The starting design was a 123-residue nanobody that lay against a helical surface of a DUF6455 domain-containing protein from Rhodobacterales, using its framework as well as CDR2 and CDR3.

Target: MEDHGNLSMHFWLAQGMARTIGVNVNQALNEGQIGRGEFSELIARCCHCDRSDTCMTWMGQQVSGAEALPGWCALKDRFEALRELA

Starting nanobody: QVQLQESGGGLVQAGGSLRLSCAASGQTSIIDGMGWFRQAPGKEREFVALILLLDGSTYYADSVQGRFTISRDNAETTVYLQMNSLKPEDTAVYYCAAMWDFGSPDVTELNYWGQGTQVTVSS

The structures were computed, and every effect on binding described here came from calculation, with nothing measured at the bench. Numbering is sequential along each chain and follows no antibody scheme.

Framework residues Phe37, Phe47 and Trp113 covered the target's Met56, Thr57 and Gly60, while Glu44 and the backbone of Arg45 hydrogen-bonded to target Gln61. CDR2 met the target's Ser8, Met9 and Trp12. In CDR3, Met99 rested on target Trp12 and Met56, and Phe102 stretched along the target helix from Trp12 to Arg19.

The first variant was W100P+P105A+N111F, all in CDR3. Trp100 had no steady contact, Pro105 grazed the target's Arg19 and Asn24, and Asn111 only brushed its Met59, Gly60 and Gln62. The variant was predicted to bind better and became the baseline. Phe111 packed against target Met59 and Gly60, Pro100 and Ala105 made only glancing contacts, and the backbone of Phe102 gained a hydrogen bond to target Arg19. An aromatic ring plausibly suited that nonpolar patch, and proline may have stiffened the loop, but the three contributions could not be separated.

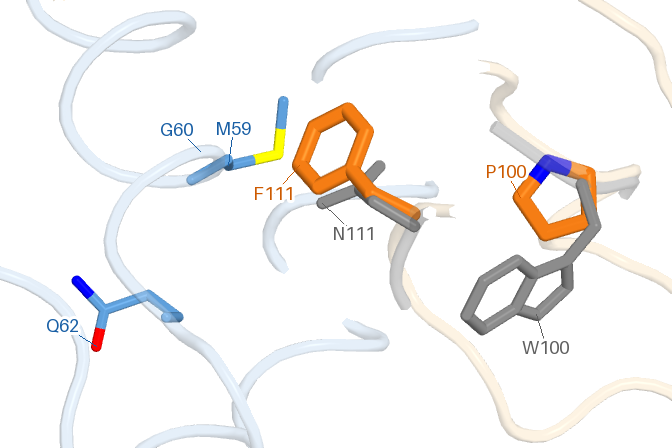
N111F and W100P with target Met59, Gly60 and Gln62, with old side chains in gray, new ones in orange and target residues in blue. The close-ups each come from a single predicted structure, whose polar contacts are dashed; the text counts only contacts that most of the models share.

V107A trimmed a CDR3 valine whose backbone hydrogen-bonded to target Arg19. Predicted binding was essentially unchanged, and valine stayed. Alanine made the same bond, which needed no particular side chain.

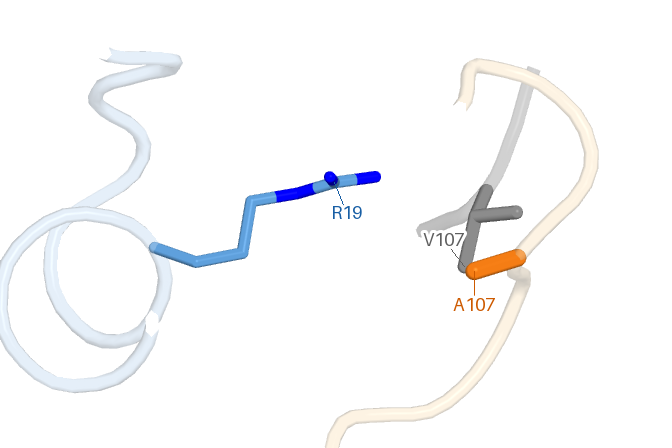
V107A with target Arg19.

G103F put a ring on a CDR3 glycine that had reached the target through a backbone hydrogen bond to Asn24. This variant was predicted to bind better, and the change was kept. Phe103 gave up that bond and lay against target Phe11, Gln15 and Asn26. Elsewhere, Phe111 gained packing on target Trp12 and Met56, while the binder's Leu50 and Leu52 lost some of theirs. The likely benefit was that the ring covered surface that glycine could not reach.

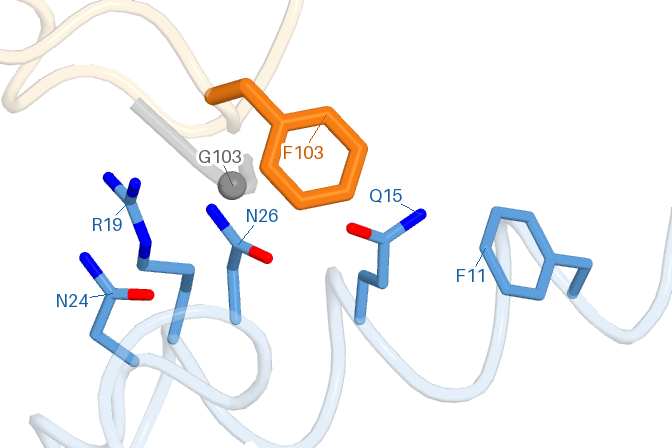
G103F with target Phe11, Gln15, Arg19, Asn24 and Asn26.

In CDR2, S57K replaced a serine that just skimmed target Gly5. The prediction was about the same, so the baseline stood. Lysine came within marginal reach of target Asp3, but the opposite charges formed no steady salt bridge.

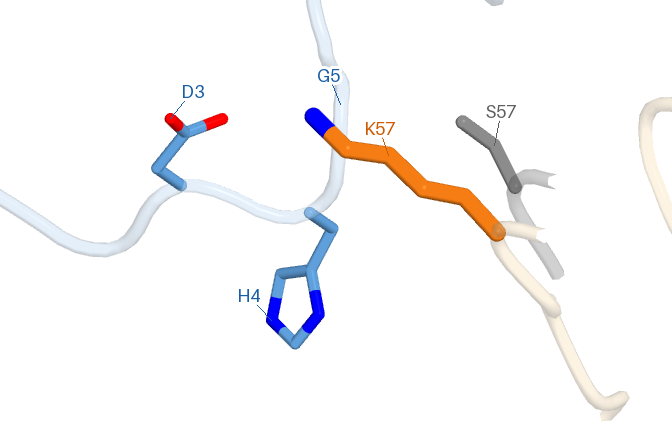
S57K with target Asp3, His4 and Gly5.

D55N removed the charge from a nearby CDR2 aspartate, by then only in light contact with target Ser8. It made no appreciable difference to predicted binding and was not retained. Asparagine touched Ser8 just as lightly, suggesting that the charge mattered little.

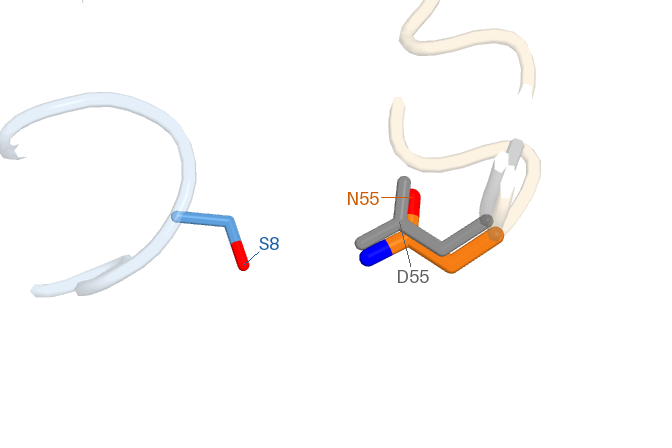
D55N with target Ser8.

L52F+M99G+F102V altered CDR2 and CDR3 together. Leu52 had packed on target Ser8 and Met9, Met99 on target Trp12, and Phe102 on target Trp12, Gln15, Gly16 and Arg19. The combination was predicted to bind worse and was dropped. Phe52 added contact with Trp12, but Gly99 scarcely reached that residue, and Val102 packed only on Gln15, although its backbone bond to Arg19 survived. Stripping CDR3 side chains from around the target's tryptophan was a plausible cause, though no single change could be blamed.

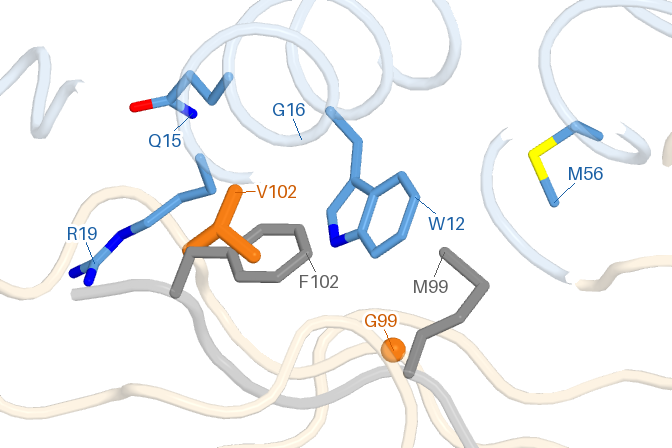
F102V and M99G with target Trp12, Gln15, Gly16, Arg19 and Met56.

V107S offered a polar side chain in place of the valine whose backbone held target Arg19. Predicted binding stayed level, and the baseline was left alone. Serine preserved the bond, and the binder's Leu110 picked up packing on Arg19. As with alanine, the main chain appeared to be what counted here.

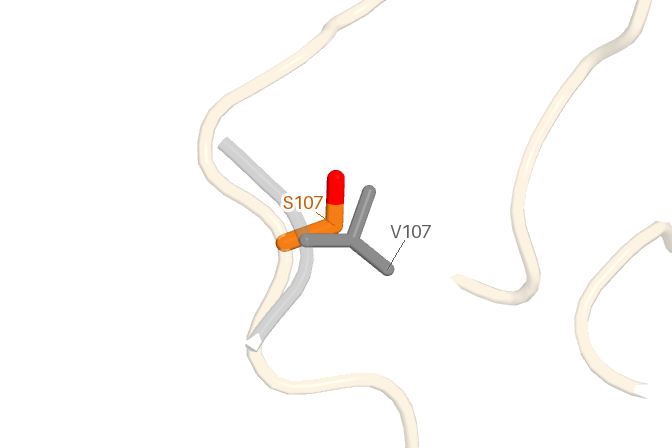
V107S, with no target residue close enough to be drawn.

Y59L exchanged a CDR2 tyrosine that packed on target Gly5 and Met9 and hydrogen-bonded to the Gly5 backbone. Despite losing the hydroxyl, the variant was predicted to bind better, and it became the baseline. Leu59 settled against target Met9 and Ser52. Other contacts appeared too: Leu50 packed on target Met56, Glu44 bonded to target Gln61, and the Phe103 backbone bonded to target Asn26. A compact hydrophobic side chain probably fitted beside Met9 more comfortably and let the whole nanobody seat more closely.

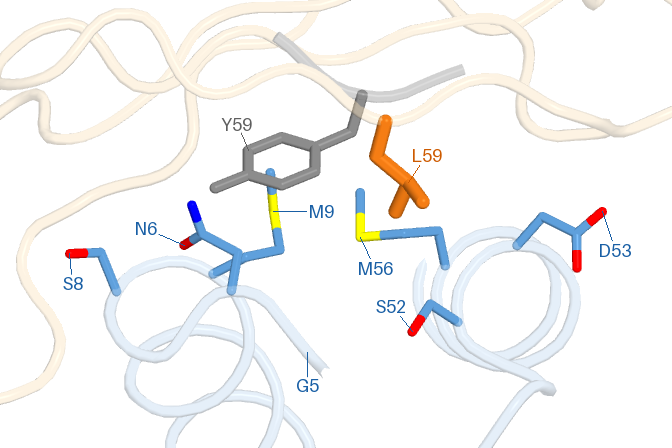
Y59L with target Gly5, Asn6, Ser8, Met9, Ser52, Asp53 and Met56.

Next came S57D+F102E+F103L. Ser57 had only grazed target Met9, whereas Phe102 covered the target helix from Trp12 to Arg19 and Phe103 packed on target Phe11, Gln15, Asn26 and Leu29. The model predicted worse binding, and none of these changes was kept. Asp57 packed on Met9, and Glu102 left Trp12 to hydrogen-bond with target Gln15 and the backbone of target Val25 and Asn26. Leu103 was barely in contact with Asn26, and the backbone bonds from Pro100 to Trp12 and from Val107 to Arg19 disappeared. The new polar contacts apparently could not repay the lost hydrophobic packing, although the changes were only assessed together.

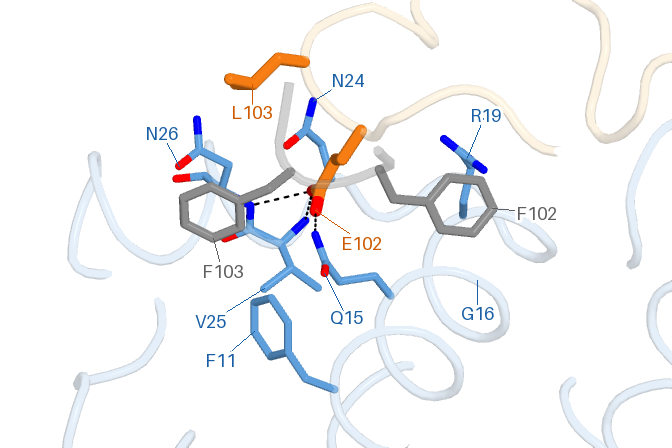
F102E and F103L with target Phe11, Gln15, Gly16, Arg19, Asn24, Val25 and Asn26.

F103I changed only the ring that lay on target Phe11, Gln15, Asn26 and Leu29. It was predicted to bind worse, so phenylalanine remained. Isoleucine still touched Gln15 and Asn26 but missed Phe11 and Leu29, and its backbone bond shifted from Asn26 to target Asn24. Being hydrophobic was evidently not enough, and the site seemed to need the reach and flat face of the ring.

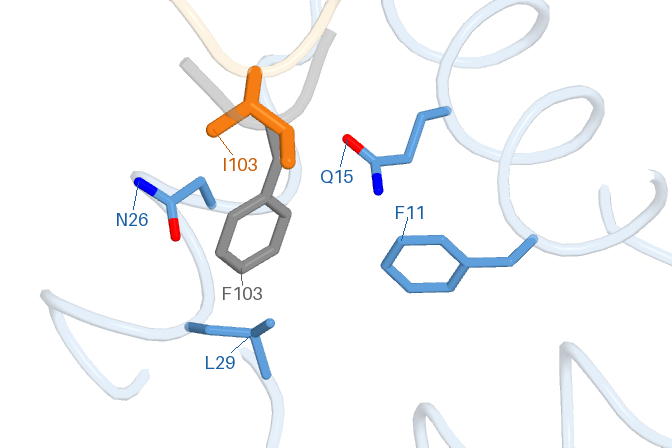
F103I with target Phe11, Gln15, Asn26 and Leu29.

E109R reversed the charge of a CDR3 residue with no steady target contact. Binding was predicted to be much as before, and the change was not carried forward. Arginine found no partner either. The binder's Leu50 and Leu52 gained packing on target Trp12 while Pro100 lost its bond to it, with no clear net effect.

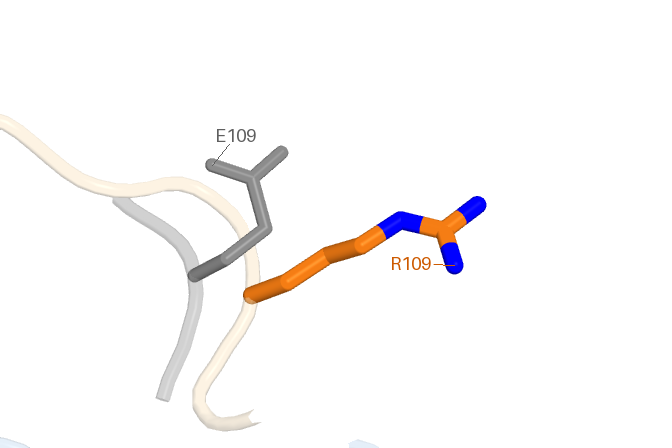
E109R, with no target residue near enough to be drawn.

L59R placed a long, charged side chain where leucine sat against target Met9 and Ser52. The variant was predicted to bind worse and was set aside. Arg59 still packed on Met9 and made hydrogen bonds to target Asn6 and Ser52. Those bonds may not have covered the cost of drawing a charged, flexible group out of water.

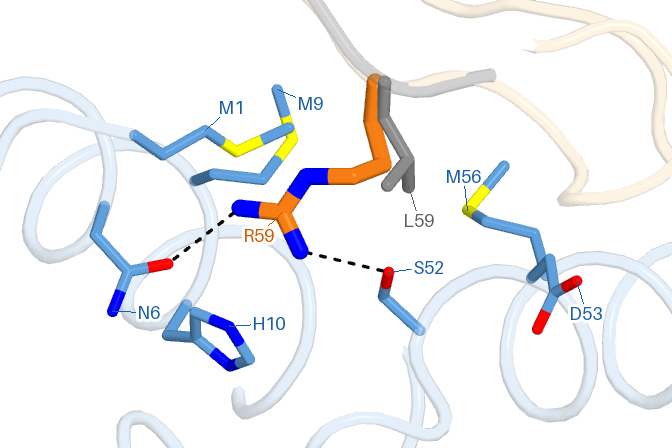
L59R with target Met1, Asn6, Met9, His10, Ser52, Asp53 and Met56.

F103E substituted an acid for the ring spanning target Phe11, Gln15, Asn26 and Leu29. Worse binding was predicted, and the baseline held. Glutamate kept the packing on Gln15 and Asn26 but lost the backbone bond to Asn26 and, like isoleucine, failed to engage Phe11 and Leu29. That shared loss pointed to these nonpolar target residues as the likely source of phenylalanine's advantage.

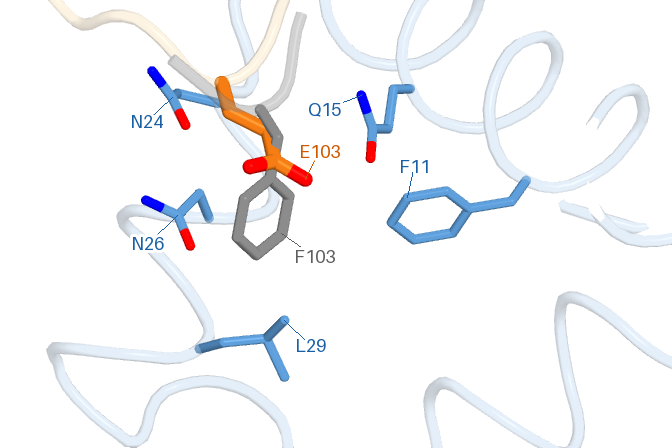
F103E with target Phe11, Gln15, Asn24, Asn26 and Leu29.

L59Q brought a neutral amide to the leucine's place against target Met9 and Ser52. This variant was predicted to bind worse, and leucine stayed. Gln59 retained both partners and even added a hydrogen bond to Ser52, so the contacts alone did not explain the result. As with tyrosine and arginine, a polar group may have been less welcome here than plain hydrocarbon.

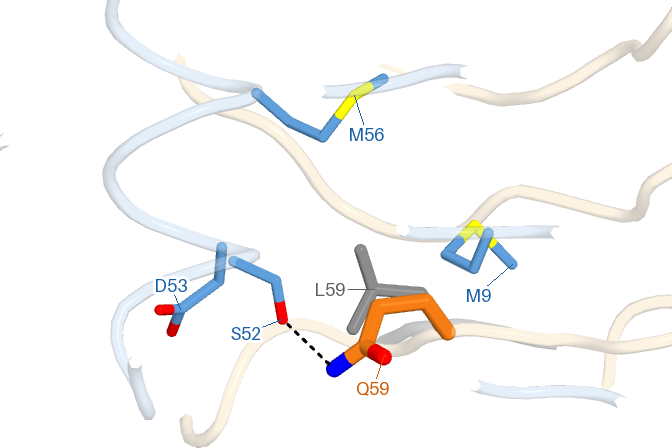
L59Q with target Met9, Ser52, Asp53 and Met56.

L59P swapped that same leucine, packed on target Met9 and Ser52, for proline. Predicted binding was worse, and the change was discarded. Pro59 touched target Met1 and Met9 but no longer reached Ser52, and Phe103 lost contact with target Leu29. Proline was probably too short for the space, and its constrained backbone may also have disturbed the strand.

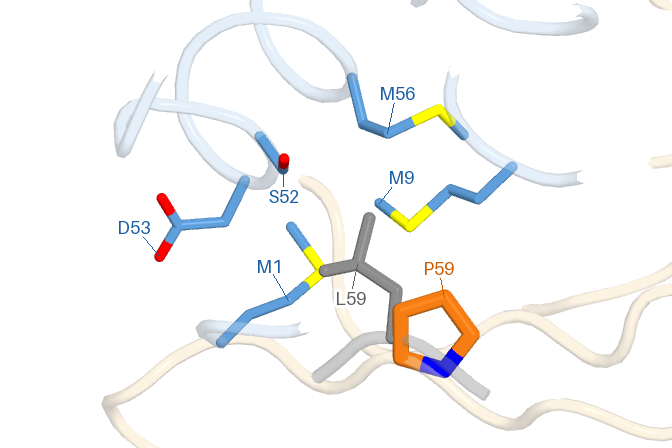
L59P with target Met1, Met9, Ser52, Asp53 and Met56.

F102L shortened the CDR3 side chain that lay along target Trp12, Gln15, Gly16 and Arg19. The variant was predicted to bind better and took over as the baseline. Leu102 kept the packing on Trp12 and Gln15 and the backbone bond to Arg19, and the binder's Leu110 moved from target Thr20 onto Trp12. Some CDR2 contacts with target Ser8 and Met9 were lost, so the gain did not obviously come from more contact. Leucine may have left room for CDR3 to close around Trp12 while still touching it, which valine and glutamate had not done in their combinations.

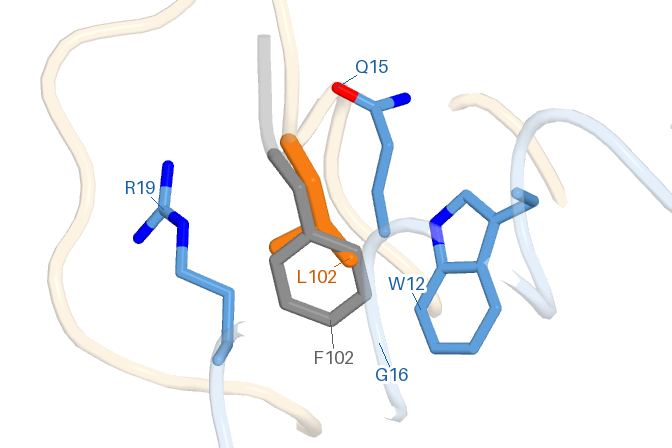
F102L with target Trp12, Gln15, Gly16 and Arg19.

S57W+V107A+F111D combined changes at a serine that grazed target Met9, the valine backbone-bonded to target Arg19, and a ring packed on target Trp12, Met56, Met59 and Gly60. It was predicted to bind far worse and was rejected. The complex could not be modelled with confidence, leaving no new contacts to interpret. V107A alone had been neutral on an earlier baseline, so suspicion fell on the aspartate in a hydrophobic patch, though the bulky tryptophan could also have contributed.

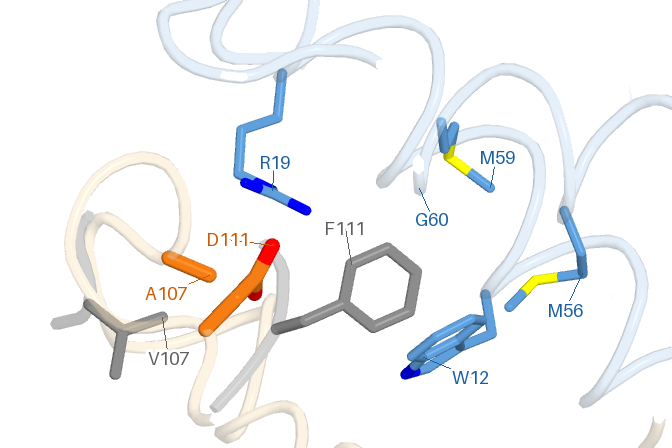
F111D and V107A with target Trp12, Arg19, Met56, Met59 and Gly60.

The best design overall carried Y59L+W100P+F102L+G103F+P105A+N111F. It was predicted to bind far better than the start, with a confidently modelled interface.

Final nanobody: QVQLQESGGGLVQAGGSLRLSCAASGQTSIIDGMGWFRQAPGKEREFVALILLLDGSTLYADSVQGRFTISRDNAETTVYLQMNSLKPEDTAVYYCAAMPDLFSADVTELFYWGQGTQVTVSS

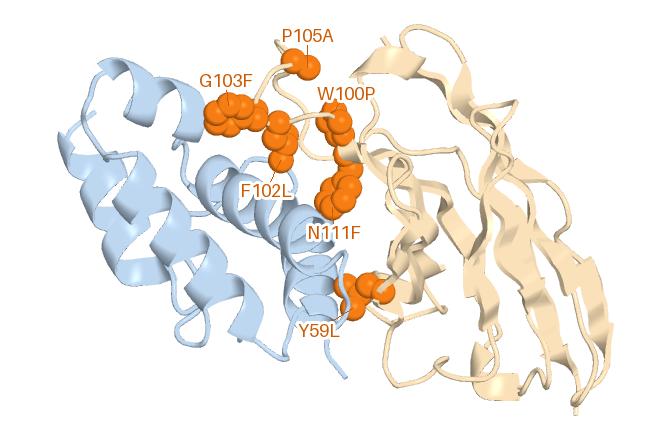
The whole final complex, with the target in pale blue, the binder in pale orange and side chains that differ from the start as orange spheres.

For this target, the predictions favored hydrophobic side chains of the right shape gathered around its Trp12, Met56 and Met59, supplied by the binder's Met99, Leu102, Leu110 and Phe111. Of these, only Leu102 was supported by a single change. The clearest preferences were for an aromatic ring at binder position 103, reaching target Phe11 and Leu29, and for leucine at position 59, against target Met9 and Ser52. The framework's Phe37, Phe47 and Trp113 and its hydrogen bonds to target Gln61 persisted in the final design but were never varied. Position 107 contributed a backbone bond and accepted small side chains, while positions 55, 57 and 109 were indifferent to the single changes tried.

The predictions argued against polar, charged or proline residues at binder position 59 and against giving up the ring at 103. Less directly, they warned against acids at 102 or 111 and against removing the side chain at 99. Above all, they disfavored trading well-fitted nonpolar packing for extra side-chain hydrogen bonds.